A binder for this site on the Arf-GAP domain-containing protein of Phytophthora kernoviae must cover an exposed, largely hydrophobic stretch of helix that is bordered by charged side chains. Such a surface calls for nonpolar groups of matching shape, and for polar groups placed where they can find a partner or stay in water. All the structures and binding outcomes described here come from computation, and none has been measured.

The target sequence is: MAKSSSANEKHQEERLIQELRDFQRSNVTNRRCFDCNEMMPQYVCLDFNTFVCTACSGIHREFAHRVKSISMSKFTESEVKNMVKFGGNEVNTLCKFYAIMKG

The starting design, an 80-residue minibinder, is: PSHEEFVKMYLEEIKGLVSPKDYKKFEKLADKLLKKRMPKFVSDLFMILLDALEDAEGDTKEVERKTKAGIEFLEGQAAQ

Predicted starting complex, target first:
């Protein structure tokens, strides 16, 4: 049972990032920026649980939204769960389309 | 109903209510989505479209407007 707390923490961080990348890879909508459709977004917006590109992440930050780089940030279990189970670009796209159809 | 059946239901409902050109365009885009996207996404999308048709209550101008909005949306989705 290997356990410096640092080694366990690092393995959990790597697993969480891998889970996010697996989620991104599994659905084509997650491979395009939710806001501008640019290919292969490298950020998540935690306020809306969307995948966004670098440029749009900067715009979100200007509005005080929380954004994290997938490769360079630490994620909590809750943040990844919210993305994978309740978020992603697909569900947000359907919410947007529903609003359009009800307008 | 299956995702394919929802697509078929919508296509049948708009047949004769929109131009033949728009109908064919919608049909091709829907077929592309059926091949590229998860069945649940296609089901949810077309359930939204069918609900919007019900809201139109037979108003052909409203049906045409909603179908054109659907075409625009599908074009964006098919480009991914």
């Amino acid at each position: 049972m290997a356990k410096s707390s640092s080694a366990n923490e690092k393995h959990q961080e790597e697993r969480l990032i891998q889970e996010l990348r697996d989620f991104q890879r599994s659905n084509v909508t997650n491979r395009r920026c939710f806001d501008c459709n640019e290919m292969m977004p490298q950020y998540v917006c935690l306020d809306f649980n969307t995948f966004v590109c670098t440029a749009c992440s900067g715009i979100h930050r200007e509005f005080a939204h929380r954004v994290k780089s997938i490769s360079m940030s630490k994620f909590t279990e809750s943040e990844v769960k919210n993305m994978v189970k309740f978020g992603g670009n697909e569900v947000n796209t359907l919410c947007k389309f529903y609003a359009i159809m009800k307008g | 109903p299956s995702h394919e059946e929802f697509v078929k239901m919508y296509l049948e409902e708009i047949k004769g209510l929109v131009s033949p050109k728009d109908y064919k365009k919608f049909e091709k885009l829907a077929d592309k989505l059926l091949k590229k996207r998860m069945p649940k996404f296609v089901s949810d999308l077309f359930m939204i479209l069918l609900d919007a048709l019900e809201d139109a209550e037979g108003d052909t101008k409203e049906v045409e407007r909603k179908t054109k909005a659907g075409i625009e949306f599908l074009e964006g989705q098919a480009a991914q």

The binder meets the target mainly through its third and fourth helices. Its F41, L45, I48, L49, A52 and F73 lie against a patch formed by the target's T93, L94, F97, Y98 and M101. Around them, binder R37 pairs with target E90, and binder D51 and D55 pair with target K102. Each mutant is made from the best design so far, initially this one.

The first mutant combines L49V and F73K, and its predicted interaction with the target is strongly disfavoured. Binder L49, in helix 3, and F73, in helix 4, both rest on target F97, with F73 also touching T93. Shortening one and giving the other a charge plausibly leaves that ring poorly covered. The mutant has no reliable pose and is set aside.

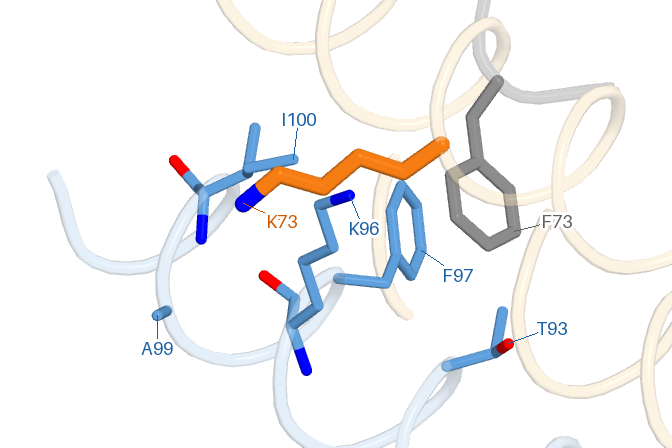
F73K laid onto the earlier pose near target T93, K96, F97 and I100, with the old side chain gray, the new one orange and target residues blue. In every panel, a dashed line is a polar contact in that particular model; only those that persist from model to model count as bonds in the text.

D44A with L45K, both in helix 3, is predicted to disfavour binding. Binder D44 lies against target L94, and L45 against L94 and F97. Alanine offers less surface and lysine brings a charge to a nonpolar patch, but no dependable pose emerges to show which matters.

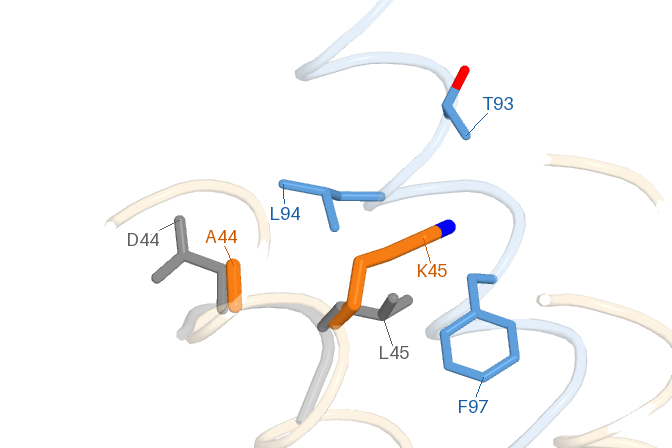
L45K and D44A laid onto the earlier pose beside target T93, L94 and F97.

Once R37Q and D51L are made, the binder is expected to grip more loosely than the best design so far. Loop residue R37 touches target V28 and pairs with E90, while D51 pairs with K102. Neither neutral replacement can form a salt bridge, a possible reason for the loss, though the mutant's placement is uncertain.

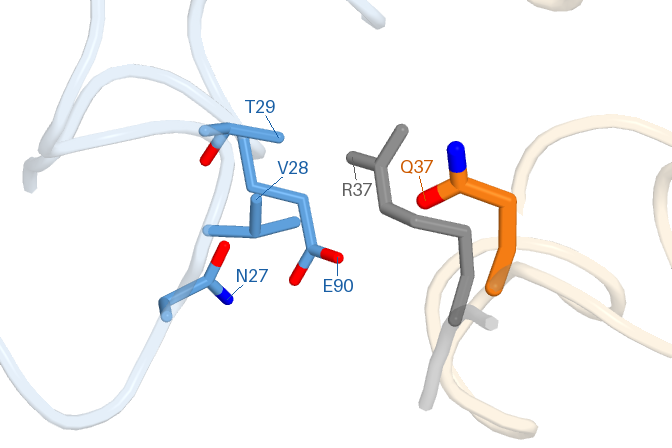
R37Q near target N27, V28, T29 and E90.

The predicted consequence of A79V is preserved binding. Neither alanine nor valine at this position in helix 4 makes steady contact with the target, so the extra methyl groups seem to have nothing to cover. A79 is retained.

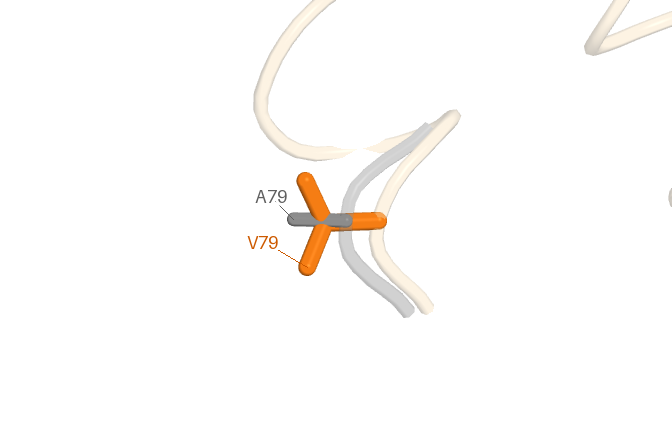
A79V, with the old binder laid onto the new pose and no target residue close enough to draw.

In the mutant carrying F41L and L49D, the modelled interaction is heavily disfavoured. Binder F41, in helix 3, lies across target E90 and L94, and leucine offers a smaller surface. Aspartate puts a carboxylate where L49 meets F97. No pose can be trusted, and this pair alone cannot apportion the damage.

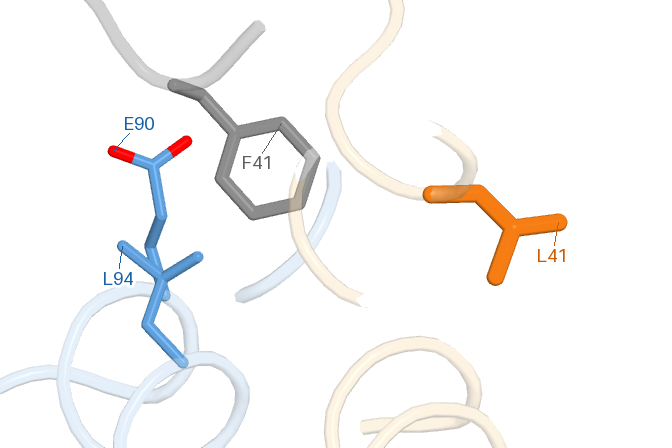
F41L laid onto the earlier pose beside target E90 and L94.

Together, D51S and F73I are computed to work strongly against binding. Serine gives up the charge that pairs with target K102, and isoleucine replaces the flat ring on T93 and F97 with a branched chain. Either could contribute, and the complex no longer takes a clear arrangement.

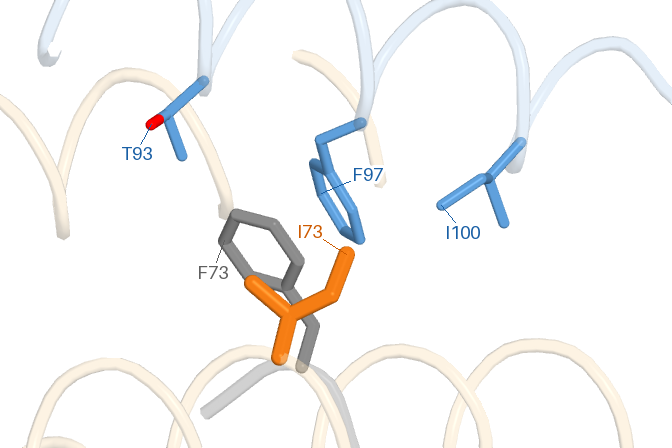
F73I laid onto the earlier pose near target T93, F97 and I100.

With F41L and F73I, the predicted grip is looser than that of the best design so far, and the pose is again unresolved. Both positions remain hydrophobic but lose the rings that meet target E90 and L94 on one side and T93 and F97 on the other. Nonpolar character alone appears insufficient in at least one of them.

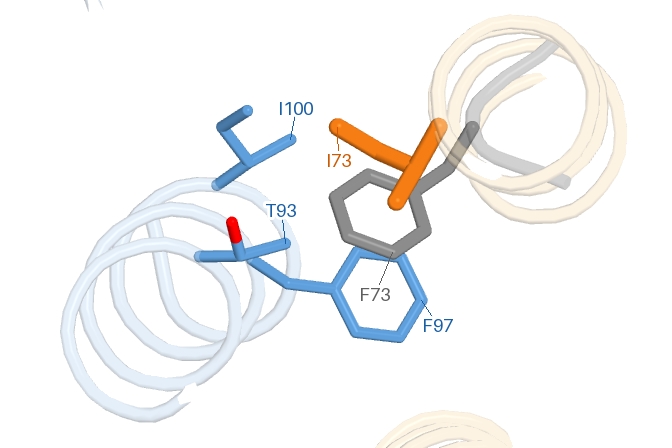
F73I beside target T93, F97 and I100.

For A52M with F73R, the computed consequence is greatly weakened binding. Binder A52, in helix 3, sits against target M101, where a longer side chain may be crowded. Arginine brings a charge to the place where F73 meets T93 and F97. Without a credible pose, both explanations remain conjecture.

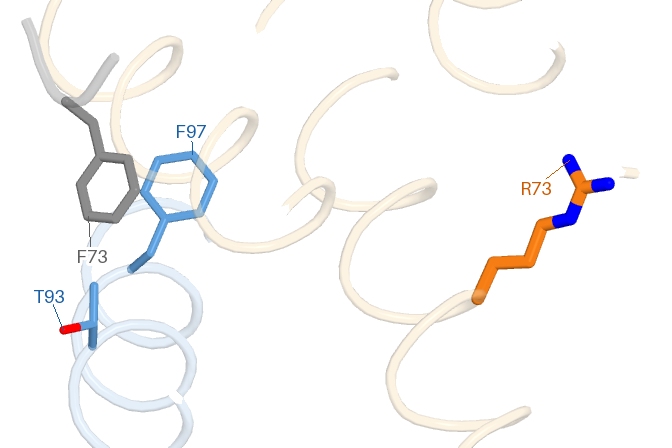
F73R laid onto the earlier pose beside target T93 and F97.

Under L45E and Q80G, the predicted interaction is essentially unaffected. Binder E45 still lies against target F97 but loses leucine's contact with L94. At the binder's C-terminus, glycine gives up the faint contacts of Q80 with target V28, T29 and N37. Position 45 can therefore hold a charge in this combination, perhaps because glutamate's methylene groups meet the ring while its tip stays in water. Neither change is kept.

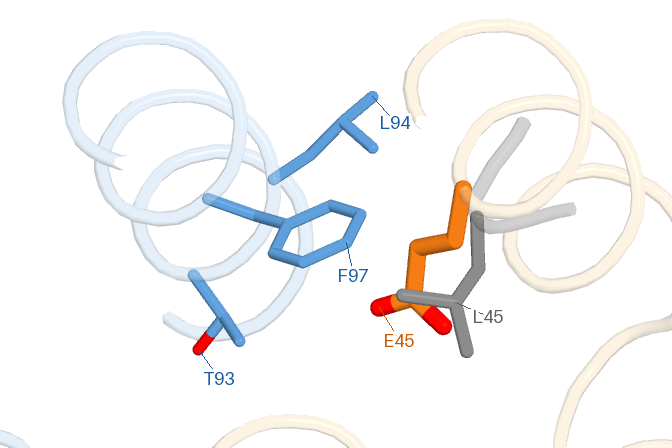
L45E beside target T93, L94 and F97.

R37E in the loop, together with D44P in helix 3, disfavours binding in the prediction. Glutamate puts a like charge where R37 pairs with target E90, and proline may distort the helix where D44 touches L94. The mutant has no well-defined pose to distinguish these effects.

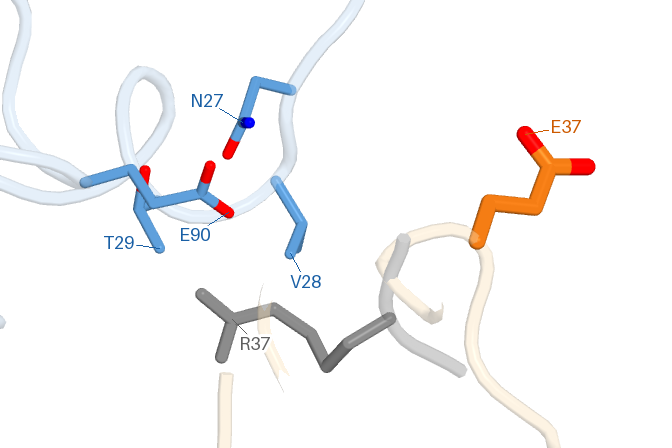
R37E laid onto the earlier pose near target N27, V28, T29 and E90.

Once K66F and Q77N are made in helix 4, the binder is modelled as holding the target less tightly. K66 forms a hydrogen bond to the backbone of target M101, which a phenylalanine side chain cannot do, while Q77 only grazes T93. The lost hydrogen bond is the likelier cause, but the changes are not separated and the new pose is uncertain.

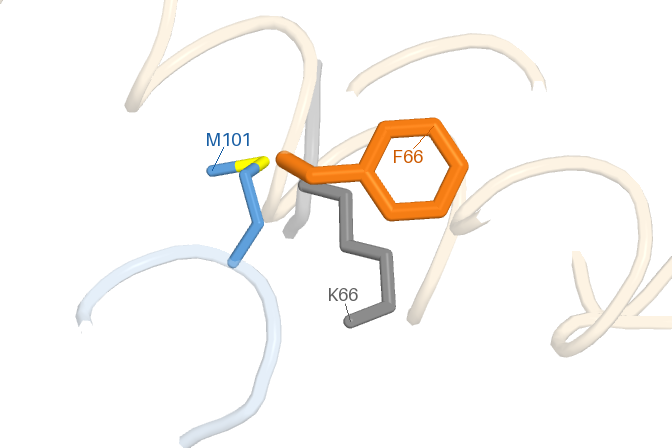
K66F laid onto the earlier pose beside target M101.

The expected consequence of L49D alone is severely weakened binding, with no stable placement on the target. This change is thus enough to produce a loss like that seen when it accompanies F41L. A carboxylate in place of the leucine on target F97 would probably have to shed water without gaining a partner.

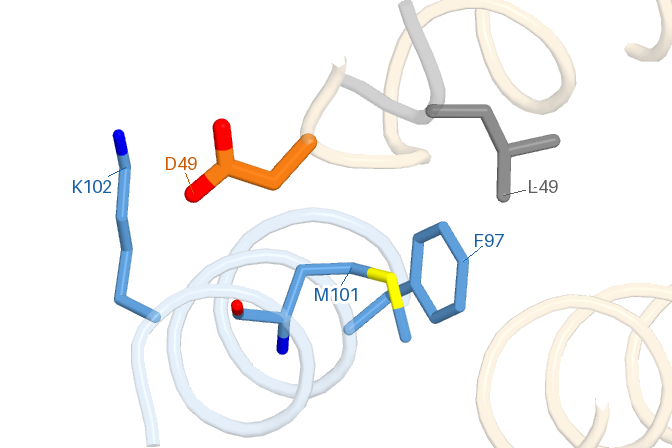
L49D laid onto the earlier pose near target F97, M101 and K102.

Under the F73W mutant, interaction with the target is predicted to be disfavoured. Tryptophan remains aromatic, yet no convincing pose preserves the contacts with target T93 and F97. The space may suit the size and shape of a phenyl ring better than the larger indole.

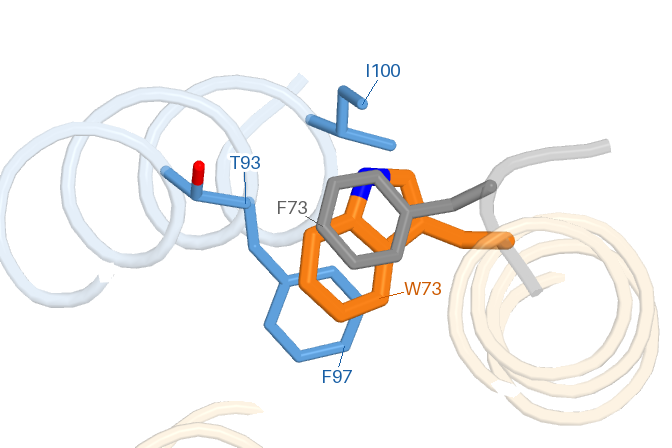
F73W beside target T93, F97 and I100.

L45M, in helix 3, is predicted to favour binding strongly. Methionine touches target L94 and F97, just as leucine does. Elsewhere, binder Q80 comes to rest on target N37, and binder R37 loses its salt bridge to E90. These contacts do not explain so large a gain, although a flexible, unbranched chain may let the surfaces settle together more closely. This mutant becomes the best design so far.

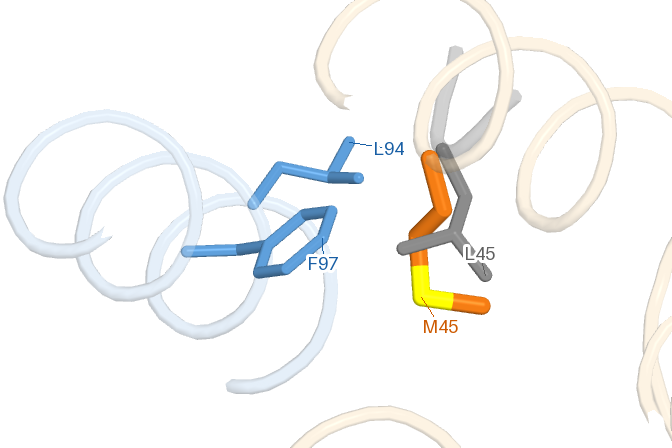
L45M against target L94 and F97.

With R37Y and D55E added, the binder is expected to grip more tightly than the L45M design. Binder R37, by now only brushing target V28 and T29, gives way to a tyrosine that packs against both. E55, in helix 3, keeps the salt bridge to K102 with a longer side chain. Binder F41 also gains contact with T29, L74 reaches F97, and Q80 forms a hydrogen bond to target N37. Broader coverage may account for the gain, but neither change can be credited alone. Both are carried forward with M45.

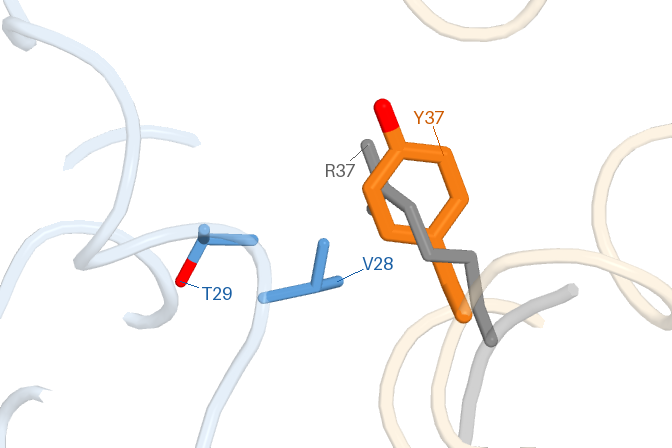
R37Y against target V28 and T29.

The modelled consequence of F73N is sharply weakened binding. In the best design so far, F73 touches target T93, K96, F97 and I100. A small polar amide probably cannot fill that space, and the mutant lacks a reliable pose. Together with F73W, this suggests a need for both nonpolar surface and a particular fit.

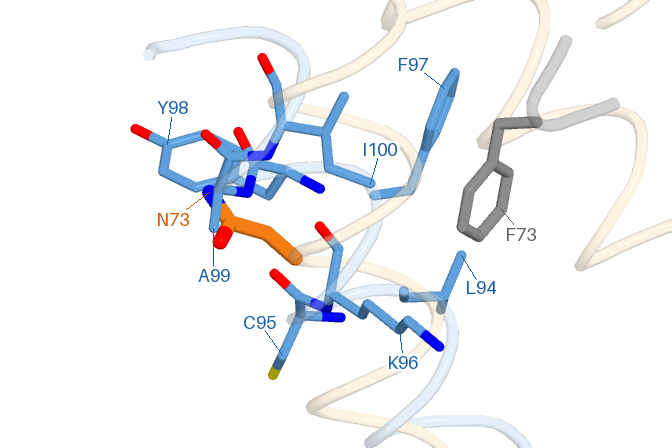
F73N laid onto the earlier pose near target K96, F97 and I100.

Under L49E, the computed interaction is strongly disfavoured. The leucine contact with target F97 is given up and no clear pose replaces it. Glutamate's extra methylene does not rescue what aspartate loses, which suggests that position 49 is less able than position 45 to keep an acid in water.

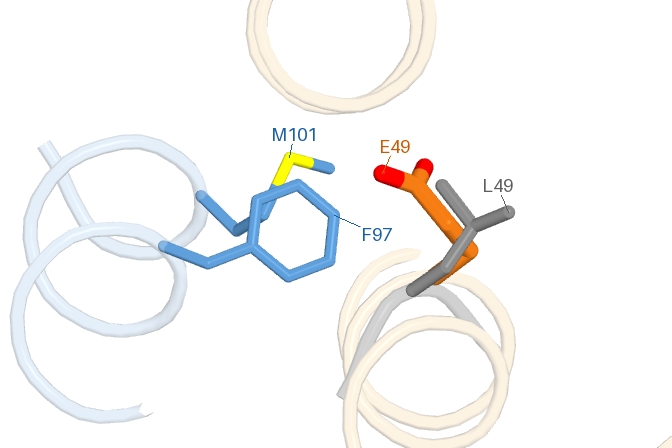
L49E laid onto the earlier pose near target F97 and M101.

R65K, in helix 4, has a roughly neutral predicted influence on binding. Lysine, like arginine, forms a hydrogen bond to the backbone of target G103, so either basic donor appears to serve. R65 is retained.

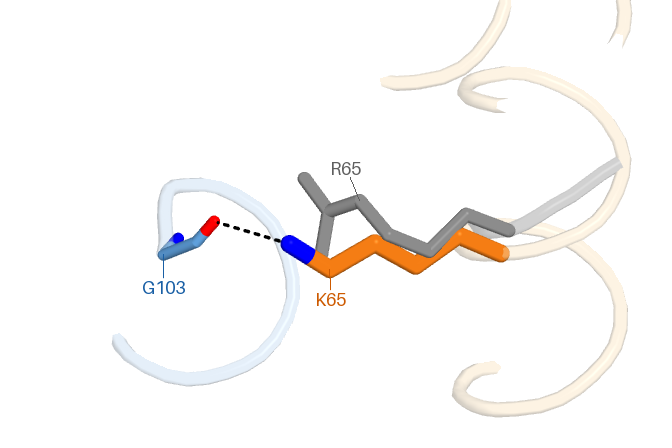
R65K beside target G103.

The best design overall carries R37Y, L45M and D55E. It has a confidently modelled interface and is predicted to bind far better than the starting design.

Its sequence is: PSHEEFVKMYLEEIKGLVSPKDYKKFEKLADKLLKKYMPKFVSDMFMILLDALEEAEGDTKEVERKTKAGIEFLEGQAAQ

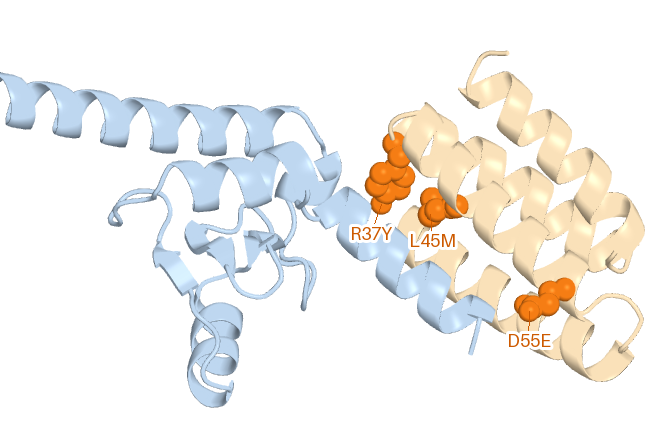
The whole final complex, with the target pale blue, the binder pale orange and the side chains that differ from the start shown as orange spheres.

The predictions favour a binder that surrounds target F97 with well-fitted nonpolar side chains, here M45, I48, L49, F73 and L74. Position 73 does best with phenylalanine, position 49 with leucine, and position 45 with methionine, which gives the clearest gain from a single change. Binder F41 and I48 extend the cover over target L94, and I48 and A52 over M101, although these residues are not tested individually.

At the edges, the favoured design places tyrosine at binder position 37 against target V28 and T29, and acids at 51 and 55 beside K102. It also offers hydrogen-bond donors to the target backbone, with lysine at 66 and either arginine or lysine at 65. The changes to avoid most clearly are an acid at 49 and a small polar residue or a larger ring at 73. Every mutant that removes the charge at 51 or the ring at 41 also fares worse in the predictions, always alongside another change, so both are prudent to keep.